# Fitting a minibinder around a macro domain's loop tyrosine

A tyrosine sitting next to a proline in a surface loop is the landmark of this site. The target is a macro domain-containing protein, and the binder is a helical minibinder of 82 residues. Nothing here comes from experiment: the structures and the effects on binding are all computational predictions.

Target sequence: MSEISYVRGDATAPSVKGVKMIAHVCNDLGGWGKGFVLAVSRRWPQPEAAYRAWHRDRAANDFGLGAVQFVQVEPYVWVANMIGQHGMKTGSKGAPVRYEAIGTALGRVADRAAELEASVHLPRIGCGLAGGTWSRVEPLISDRLTRRGIPVTVYDHGDTA

Starting binder: MSAFDEALESGDPDAVLRAYIQLLRERGDTKRADRHQAILDQFGPEAGAQFLDEAQDPRESSVLTPSQKEQLDRLIERRRAQ

Predicted complex (target, then binder):
Amino acid sequence: MSEISYVRGDATAPSVKGVKMIAHVCNDLGGWGKGFVLAVSRRWPQPEAAYRAWHRDRAANDFGLGAVQFVQVEPYVWVANMIGQHGMKTGSKGAPVRYEAIGTALGRVADRAAELEASVHLPRIGCGLAGGTWSRVEPLISDRLTRRGIPVTVYDHGDTA
Amino acid sequence: MSAFDEALESGDPDAVLRAYIQLLRERGDTKRADRHQAILDQFGPEAGAQFLDEAQDPRESSVLTPSQKEQLDRLIERRRAQ
């Protein structure tokens, strides 16, 4: 039986063996300046560089809500840039989070993780700066990932909520 | 003695990875063979060492015999002691 594992720790440093996919939510404006993305960039420069190129060339690619870019940063480590929020701040349409886009992106993450036989590692995506609630996000993770037998760990920061 | 057995005896992580890829292809597991080959192509010499440290499919699949899995474990342990 596959259920979400919750641990305190750093989502950019999974300790399990095998192929590891770190998935996180990005905005649809090409911004990479606050939140979990900074932790990713401290470990690897490739995901930020790839995300900026993806946005820059968006007239000719699939950049947009629900899309996912997969970046292999080490032989057994991948980062998935999921476009799951609209903008970077609350506007007339509410918080940046887009639950349907996150669900779509998680389905694509599941497909790639199954191909790679990877475990998936996530911060509390969609929450915090994106303005979402975990009660809305967790069912998407269960439905798209753990129900398909994909191992999932969600990481909480040890000294901050 | 198979090529994989010879690679294990050599103790060279690169040789072990290359022989494992060949074994996967002989068994028709082209998906896993291609995945390991892509890692080897992209990351070069690091790939073999990372294969020994990280890969789970050699231990969890039927591709290796129990004896080969045991020898692989001994190689991994010897390298960790160095």

In the starting model, binder helices 3 and 4 gather around the target's Pro75 and Tyr76. The site also takes in the target strand from Gln72 to Glu74, the stretch from Lys17 to Lys20, and Glu117, which forms salt bridges with binder Arg32 and Arg35. Each round modifies the best design so far, called the parent, and is compared with it.

## Along the strand and the Pro75–Tyr76 loop

Round 1 is p.Phe43Tyr + p.Asp53Met. Binder Phe43, in helix 3, lies across target Gln72, Val73, Glu74 and Pro75, while Asp53, in helix 4, hydrogen-bonds through its backbone to target Lys17. For the binder carrying both substitutions, predicted association is disfavored relative to the parent.

Tyr43 no longer reaches Val73, and Met53 keeps the backbone bond. New contacts elsewhere, including binder Asp57 against Lys17, do not compensate. The cost could lie in the added hydroxyl or in removing a negative charge near target lysines, but the two cannot be separated.

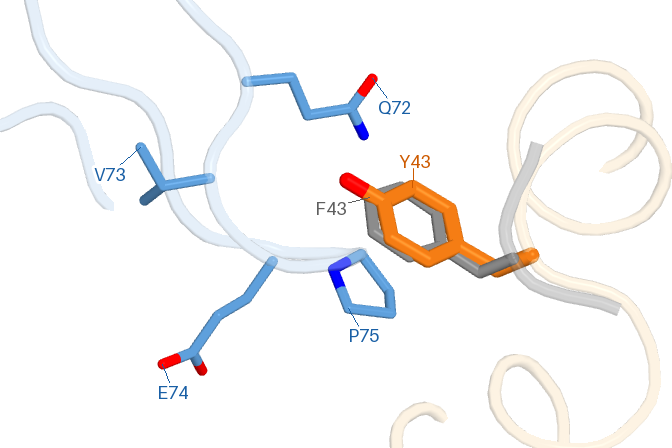
The p.Phe43Tyr substitution, with the old side chain in gray, the new one in orange, and target Gln72, Val73, Glu74 and Pro75 in blue. Here and below, any dashes link polar atoms that lie close in one sampled model; the text goes by what most predictions agree on, which may be fewer bonds.

Round 2 tries p.Ala55Phe in helix 4, where the alanine's methyl group rests against target Tyr76. The computed effect on binding is unfavorable. Phe55 makes no lasting contact with the target, which suggests that the ring cannot use the small space the methyl occupies. The starting design remains the parent.

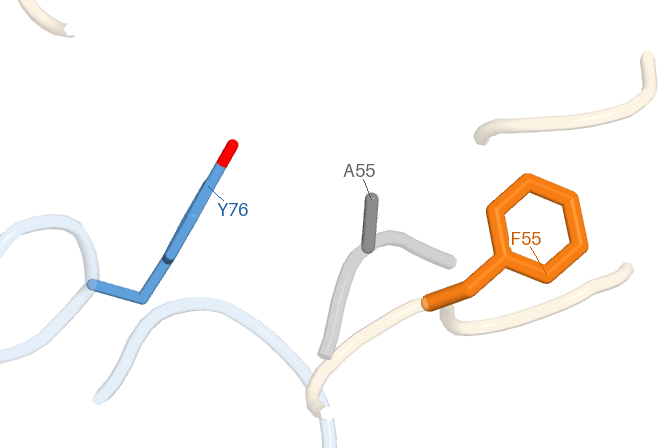
The p.Ala55Phe substitution, shown with target Tyr76.

Round 3 makes p.Glu46Asn, replacing a helix 4 glutamate that leans on target Pro75. The substitution enhances predicted affinity and is carried forward. Asn46 has no stable target contact, so the contacts do not explain the gain. One possibility is that shedding a negative charge helps in the neighborhood of target Glu74.

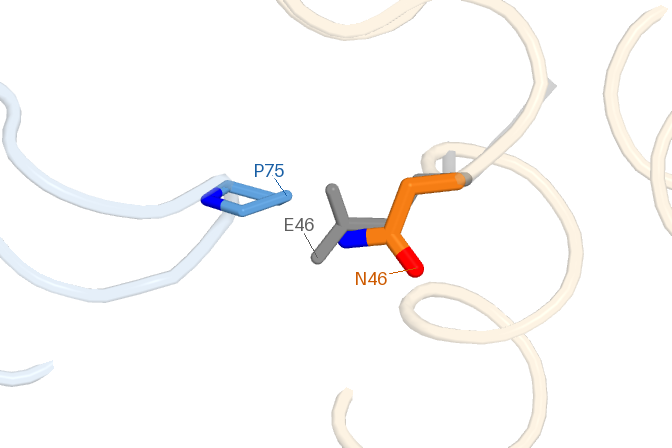
The p.Glu46Asn substitution, shown with target Pro75.

Round 4 is p.Ile39Leu, at a helix 3 residue that sits against target Pro75 and Tyr76. With leucine present, the binder's hold is expected to loosen greatly, and the parent stays. The model gives no reliable placement from which to read new contacts. Isoleucine and leucine are equal in size but branch at different carbons, so this spot probably depends on shape as well as hydrophobicity.

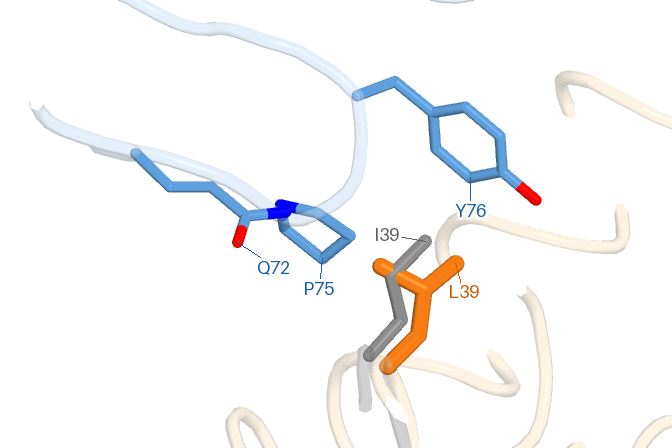
The p.Ile39Leu substitution, with target Gln72, Pro75 and Tyr76.

Round 5 introduces p.Phe51Tyr in helix 4, where the phenylalanine only grazes target Tyr76. For this binder, modelled association is strongly disfavored relative to the parent.

Tyr51 grazes the same residue, and binder Gln56 loses its packing against target Lys17. That seems little for so large a drop. The hydroxyl may be poorly accommodated and shift helix 4, since burying a polar group without a partner is costly. Phe51 stays.

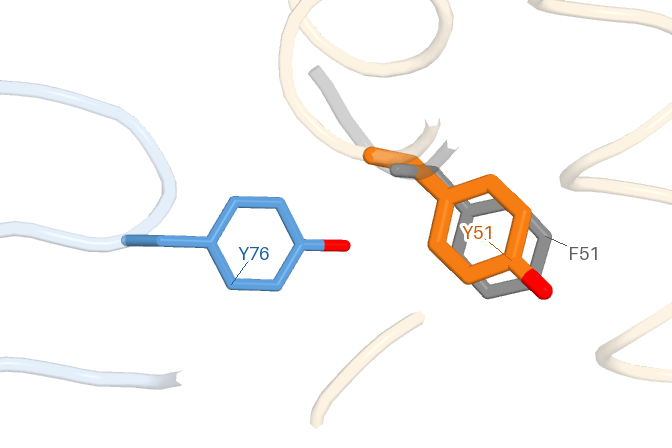
The p.Phe51Tyr substitution, shown with target Tyr76.

## Between Tyr76 and the Gly18 loop

Round 6 is p.Glu54Val. This helix 4 glutamate forms a salt bridge with target Lys20, touches Tyr76 and shares a backbone-to-backbone hydrogen bond with Gly18. The predicted effect on binding is favorable, so Val54 joins Asn46 in the parent.

The valine nestles against target Gly18, Val19 and Tyr76. Binder Gln50 gains a hydrogen bond to Glu74, Arg35 gains one to the Glu115 backbone, and Ala47 meets Pro75. Meanwhile, binder Asp53 loses its backbone bond to Lys17, and Ala55 leaves Tyr76. A compact nonpolar group apparently suits this niche better than a salt bridge, whose partners must give up water to pair.

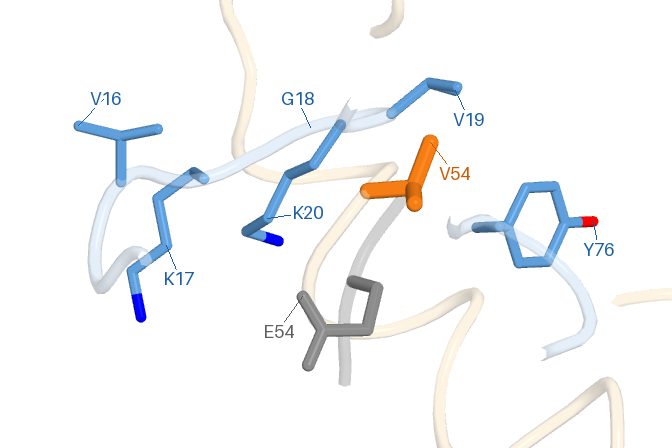
The p.Glu54Val substitution, with target Val16, Lys17, Gly18, Val19, Lys20 and Tyr76.

Round 7 tries p.Ala47Val, enlarging a helix 4 residue that now touches target Pro75. The substitution is roughly neutral for predicted affinity and is not kept. Val47 reaches both Pro75 and Tyr76, but binder Gln50 loses its hydrogen bonds to Glu74 and the Tyr76 backbone, and Gln56 loses its bond to Lys17. The added packing and lost polar contacts may cancel.

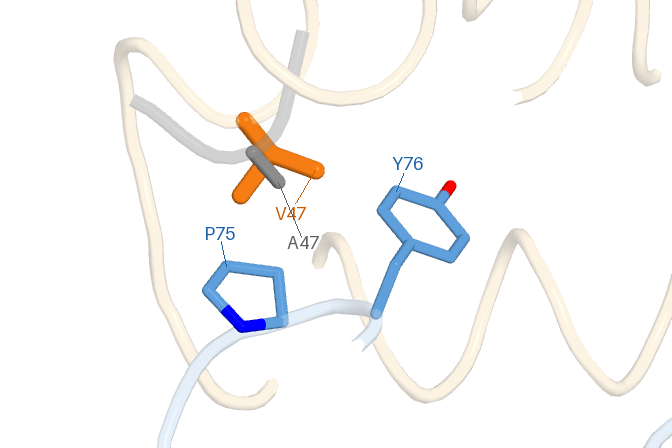
The p.Ala47Val substitution, with target Pro75 and Tyr76.

Round 8 combines p.His36Tyr + p.Gln50Ser. His36, in helix 3, both touches and hydrogen-bonds to target Tyr76. Gln50, in helix 4, lies against Pro75 and Tyr76 while bonding to Glu74 and the Tyr76 backbone. With both substitutions present, the binder's hold is predicted to loosen sharply, and neither is retained.

Tyr36 still touches Tyr76, and Ser50 still touches Pro75 and Tyr76, but the hydrogen bonds from both positions disappear. Binder Ala47 trades its Pro75 contact for a backbone bond to Tyr76, Val54 loses Val19, and Asp53 loses a bond to the Gly18 backbone. Serine is probably too short to replace glutamine, and tyrosine places its polar atom differently from histidine, though neither can be blamed alone.

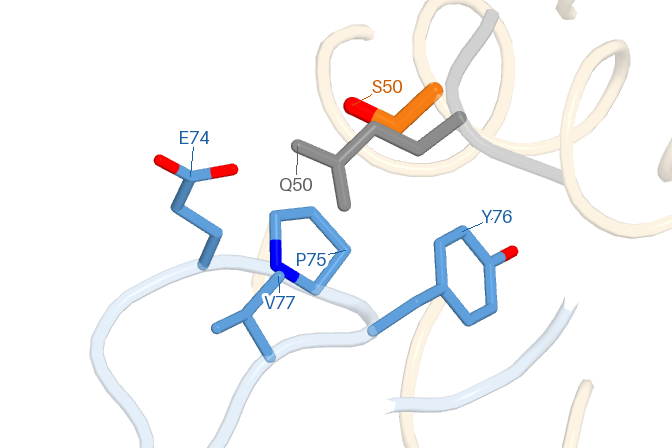
The p.Gln50Ser substitution, with target Glu74, Pro75, Tyr76 and Val77.

Round 9 makes p.Val54Asn, putting an amide where valine contacts target Gly18, Val19 and Tyr76. For this binder, computed association is heavily disfavored, so valine stays.

Asn54 hydrogen-bonds to Lys20 and the Gly18 backbone and still touches Gly18 and Tyr76, but misses Val19. The contacts that binder Arg35, Ala47 and Gln50 gain in round 6 vanish, although Asp53 regains its Lys17 bond and Arg59 meets Glu117. As with glutamate, polar bonds here seem a poor exchange for nonpolar fit.

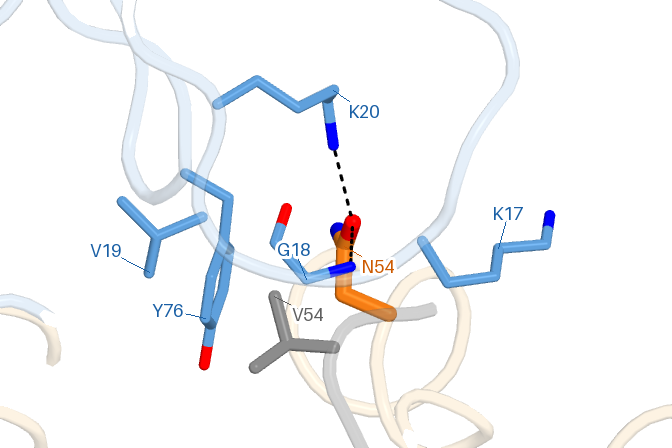
The p.Val54Asn substitution, with target Lys17, Gly18, Val19, Lys20 and Tyr76.

## The Gln72 strand and the Glu117 flank

Round 10 is p.Phe43Trp + p.Asn46Ala. In the parent, Phe43 covers target Gln72, Glu74 and Pro75, while Asn46 has no persistent partner. The modelled effect on binding is favorable, and both substitutions are carried forward.

Trp43 extends that coverage to Val73, Ala46 just brushes Pro75, and binder Ala47 loses its Pro75 contact. The broader indole ring plausibly fits the strand better, and alanine generally stabilizes a helix more than asparagine does. Either or both could contribute.

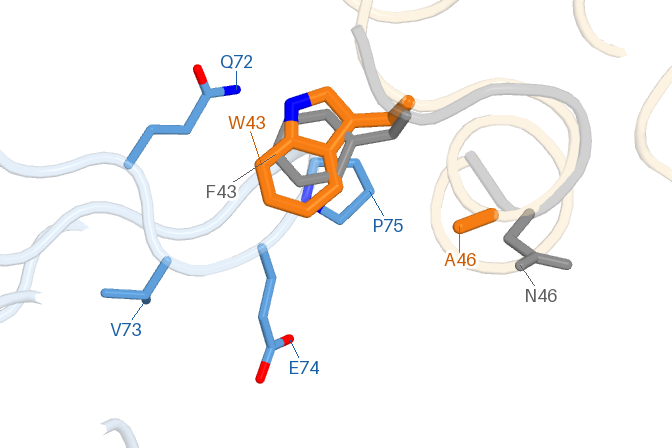
The p.Phe43Trp + p.Asn46Ala pair, with target Gln72, Val73, Glu74 and Pro75.

Round 11 tries p.Arg59Val in helix 5, where the arginine hydrogen-bonds to the backbone of target Glu117 and rests on Pro151. The substitution leaves predicted affinity about the same, and the parent keeps arginine. Val59 simply lies against Glu117, which suggests that the arginine's particular contacts are replaceable.

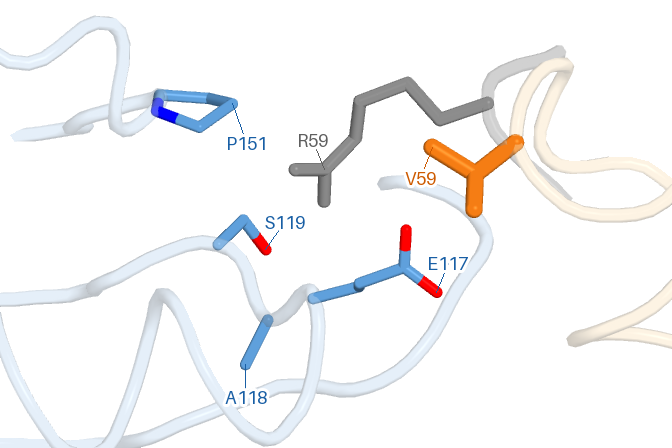
The p.Arg59Val substitution, with target Glu117, Ala118, Ser119 and Pro151.

Round 12 is p.Trp43Met, replacing the ring that spans target Gln72 through Pro75. With methionine present, the binder's hold is expected to loosen. Met43 keeps Gln72, Glu74 and Pro75 but misses Val73. Because only position 43 changes, this round supports a contribution from tryptophan itself, probably because a broad, rigid face covers the strand better than a flexible chain. Trp43 stays.

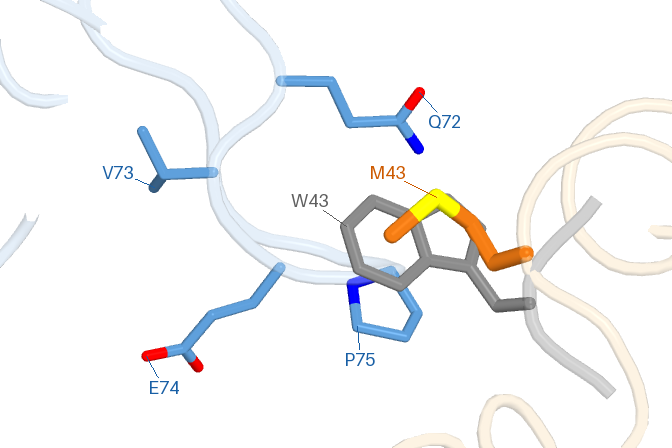
The p.Trp43Met substitution, with target Gln72, Val73, Glu74 and Pro75.

## Around Lys17 and the fringe of Tyr76

Round 13 pairs p.Val54Asn + p.Asp57Glu. Val54 contacts target Gly18, Val19 and Tyr76, and Asp57, in the loop after helix 4, sits against Lys17 and Gly18. For the binder carrying both, predicted association is far less favorable than for the parent, and the pair is dropped.

No trustworthy bound arrangement emerges. Asn54 is damaging on its own in round 9 and may account for this result too, so little can be concluded about Glu57.

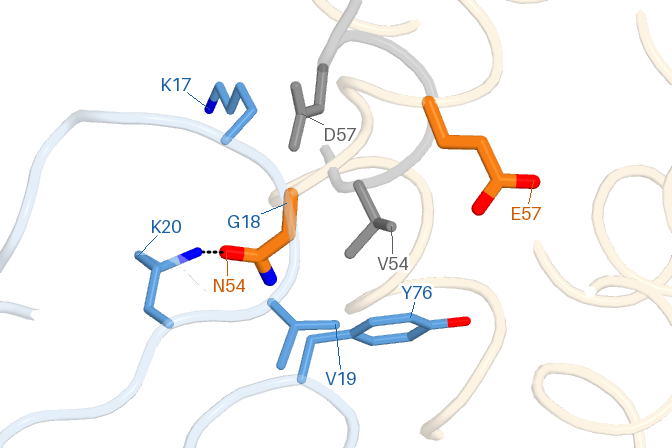
The p.Val54Asn + p.Asp57Glu pair, with target Lys17, Gly18, Val19, Lys20 and Tyr76.

Round 14 makes p.Leu17Ile in binder helix 2, where the leucine has only glancing contact with target Tyr76. The computed effect on binding is essentially null, and leucine stays. Ile17 is just as marginal a contact, which may explain why branching matters less here than at binder position 39.

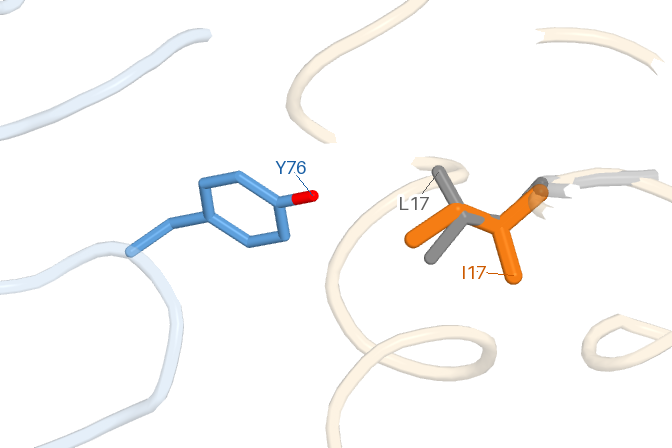
The p.Leu17Ile substitution, shown with target Tyr76.

Round 15 is p.Asp57Tyr, changing the loop aspartate that lies against target Lys17 and Gly18. With tyrosine present, the binder's hold is predicted to loosen greatly, so the parent stands.

Tyr57 touches the same residues, but binder Arg59 loses its contacts with Glu117 and Pro151. Round 11 gives those up with little effect, so their loss is an incomplete explanation. Aspartate may help shape the binder's loop, or its charge may complement Lys17.

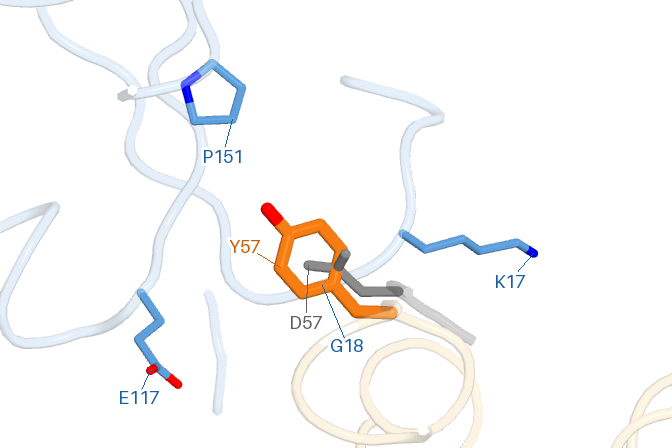
The p.Asp57Tyr substitution, with target Lys17, Gly18, Glu117 and Pro151.

## The interface as a whole

The best design is the one from round 10, which differs from the start by p.Phe43Trp + p.Glu46Ala + p.Glu54Val. Its predicted binding is far better than the starting binder's, and its interface is modelled with confidence.

Final binder: MSAFDEALESGDPDAVLRAYIQLLRERGDTKRADRHQAILDQWGPAAGAQFLDVAQDPRESSVLTPSQKEQLDRLIERRRAQ

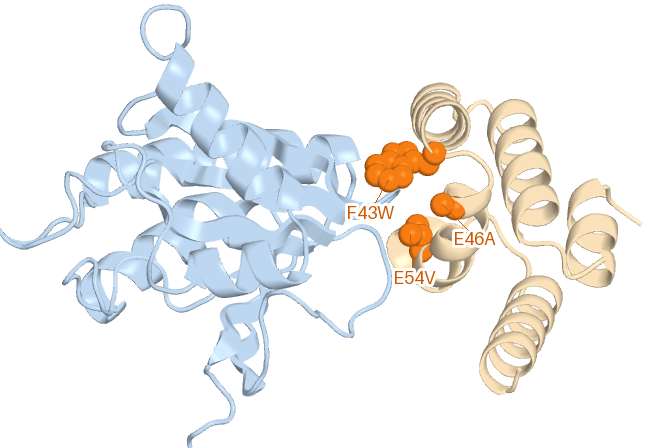
The whole final complex, with the target in pale blue, the binder in pale orange, and side chains that differ from the start as orange spheres.

The predictions favor closely fitted nonpolar side chains around target Pro75 and Tyr76: isoleucine at binder position 39, phenylalanine at 51, a broad tryptophan along the strand at 43, and a compact valine reaching target Val19 at 54. They also favor a smaller, uncharged residue over glutamate at 46.

Around that center, the favored design keeps its polar contacts. Binder His36 and Gln50 hydrogen-bond to the Tyr76 region, Arg32 and Arg35 pair with Glu117, and Asp53, Gln56 and Asp57 meet the Lys17 loop, though most of these are not tested individually. Binder positions 17, 47 and 59 tolerate the substitutions tried.

The predictions argue against a polar residue at 54, leucine at 39, methionine at 43, a hydroxyl on the ring at 51, bulky aromatics at 55 or 57, and giving up the hydrogen bonds from positions 36 and 50 together.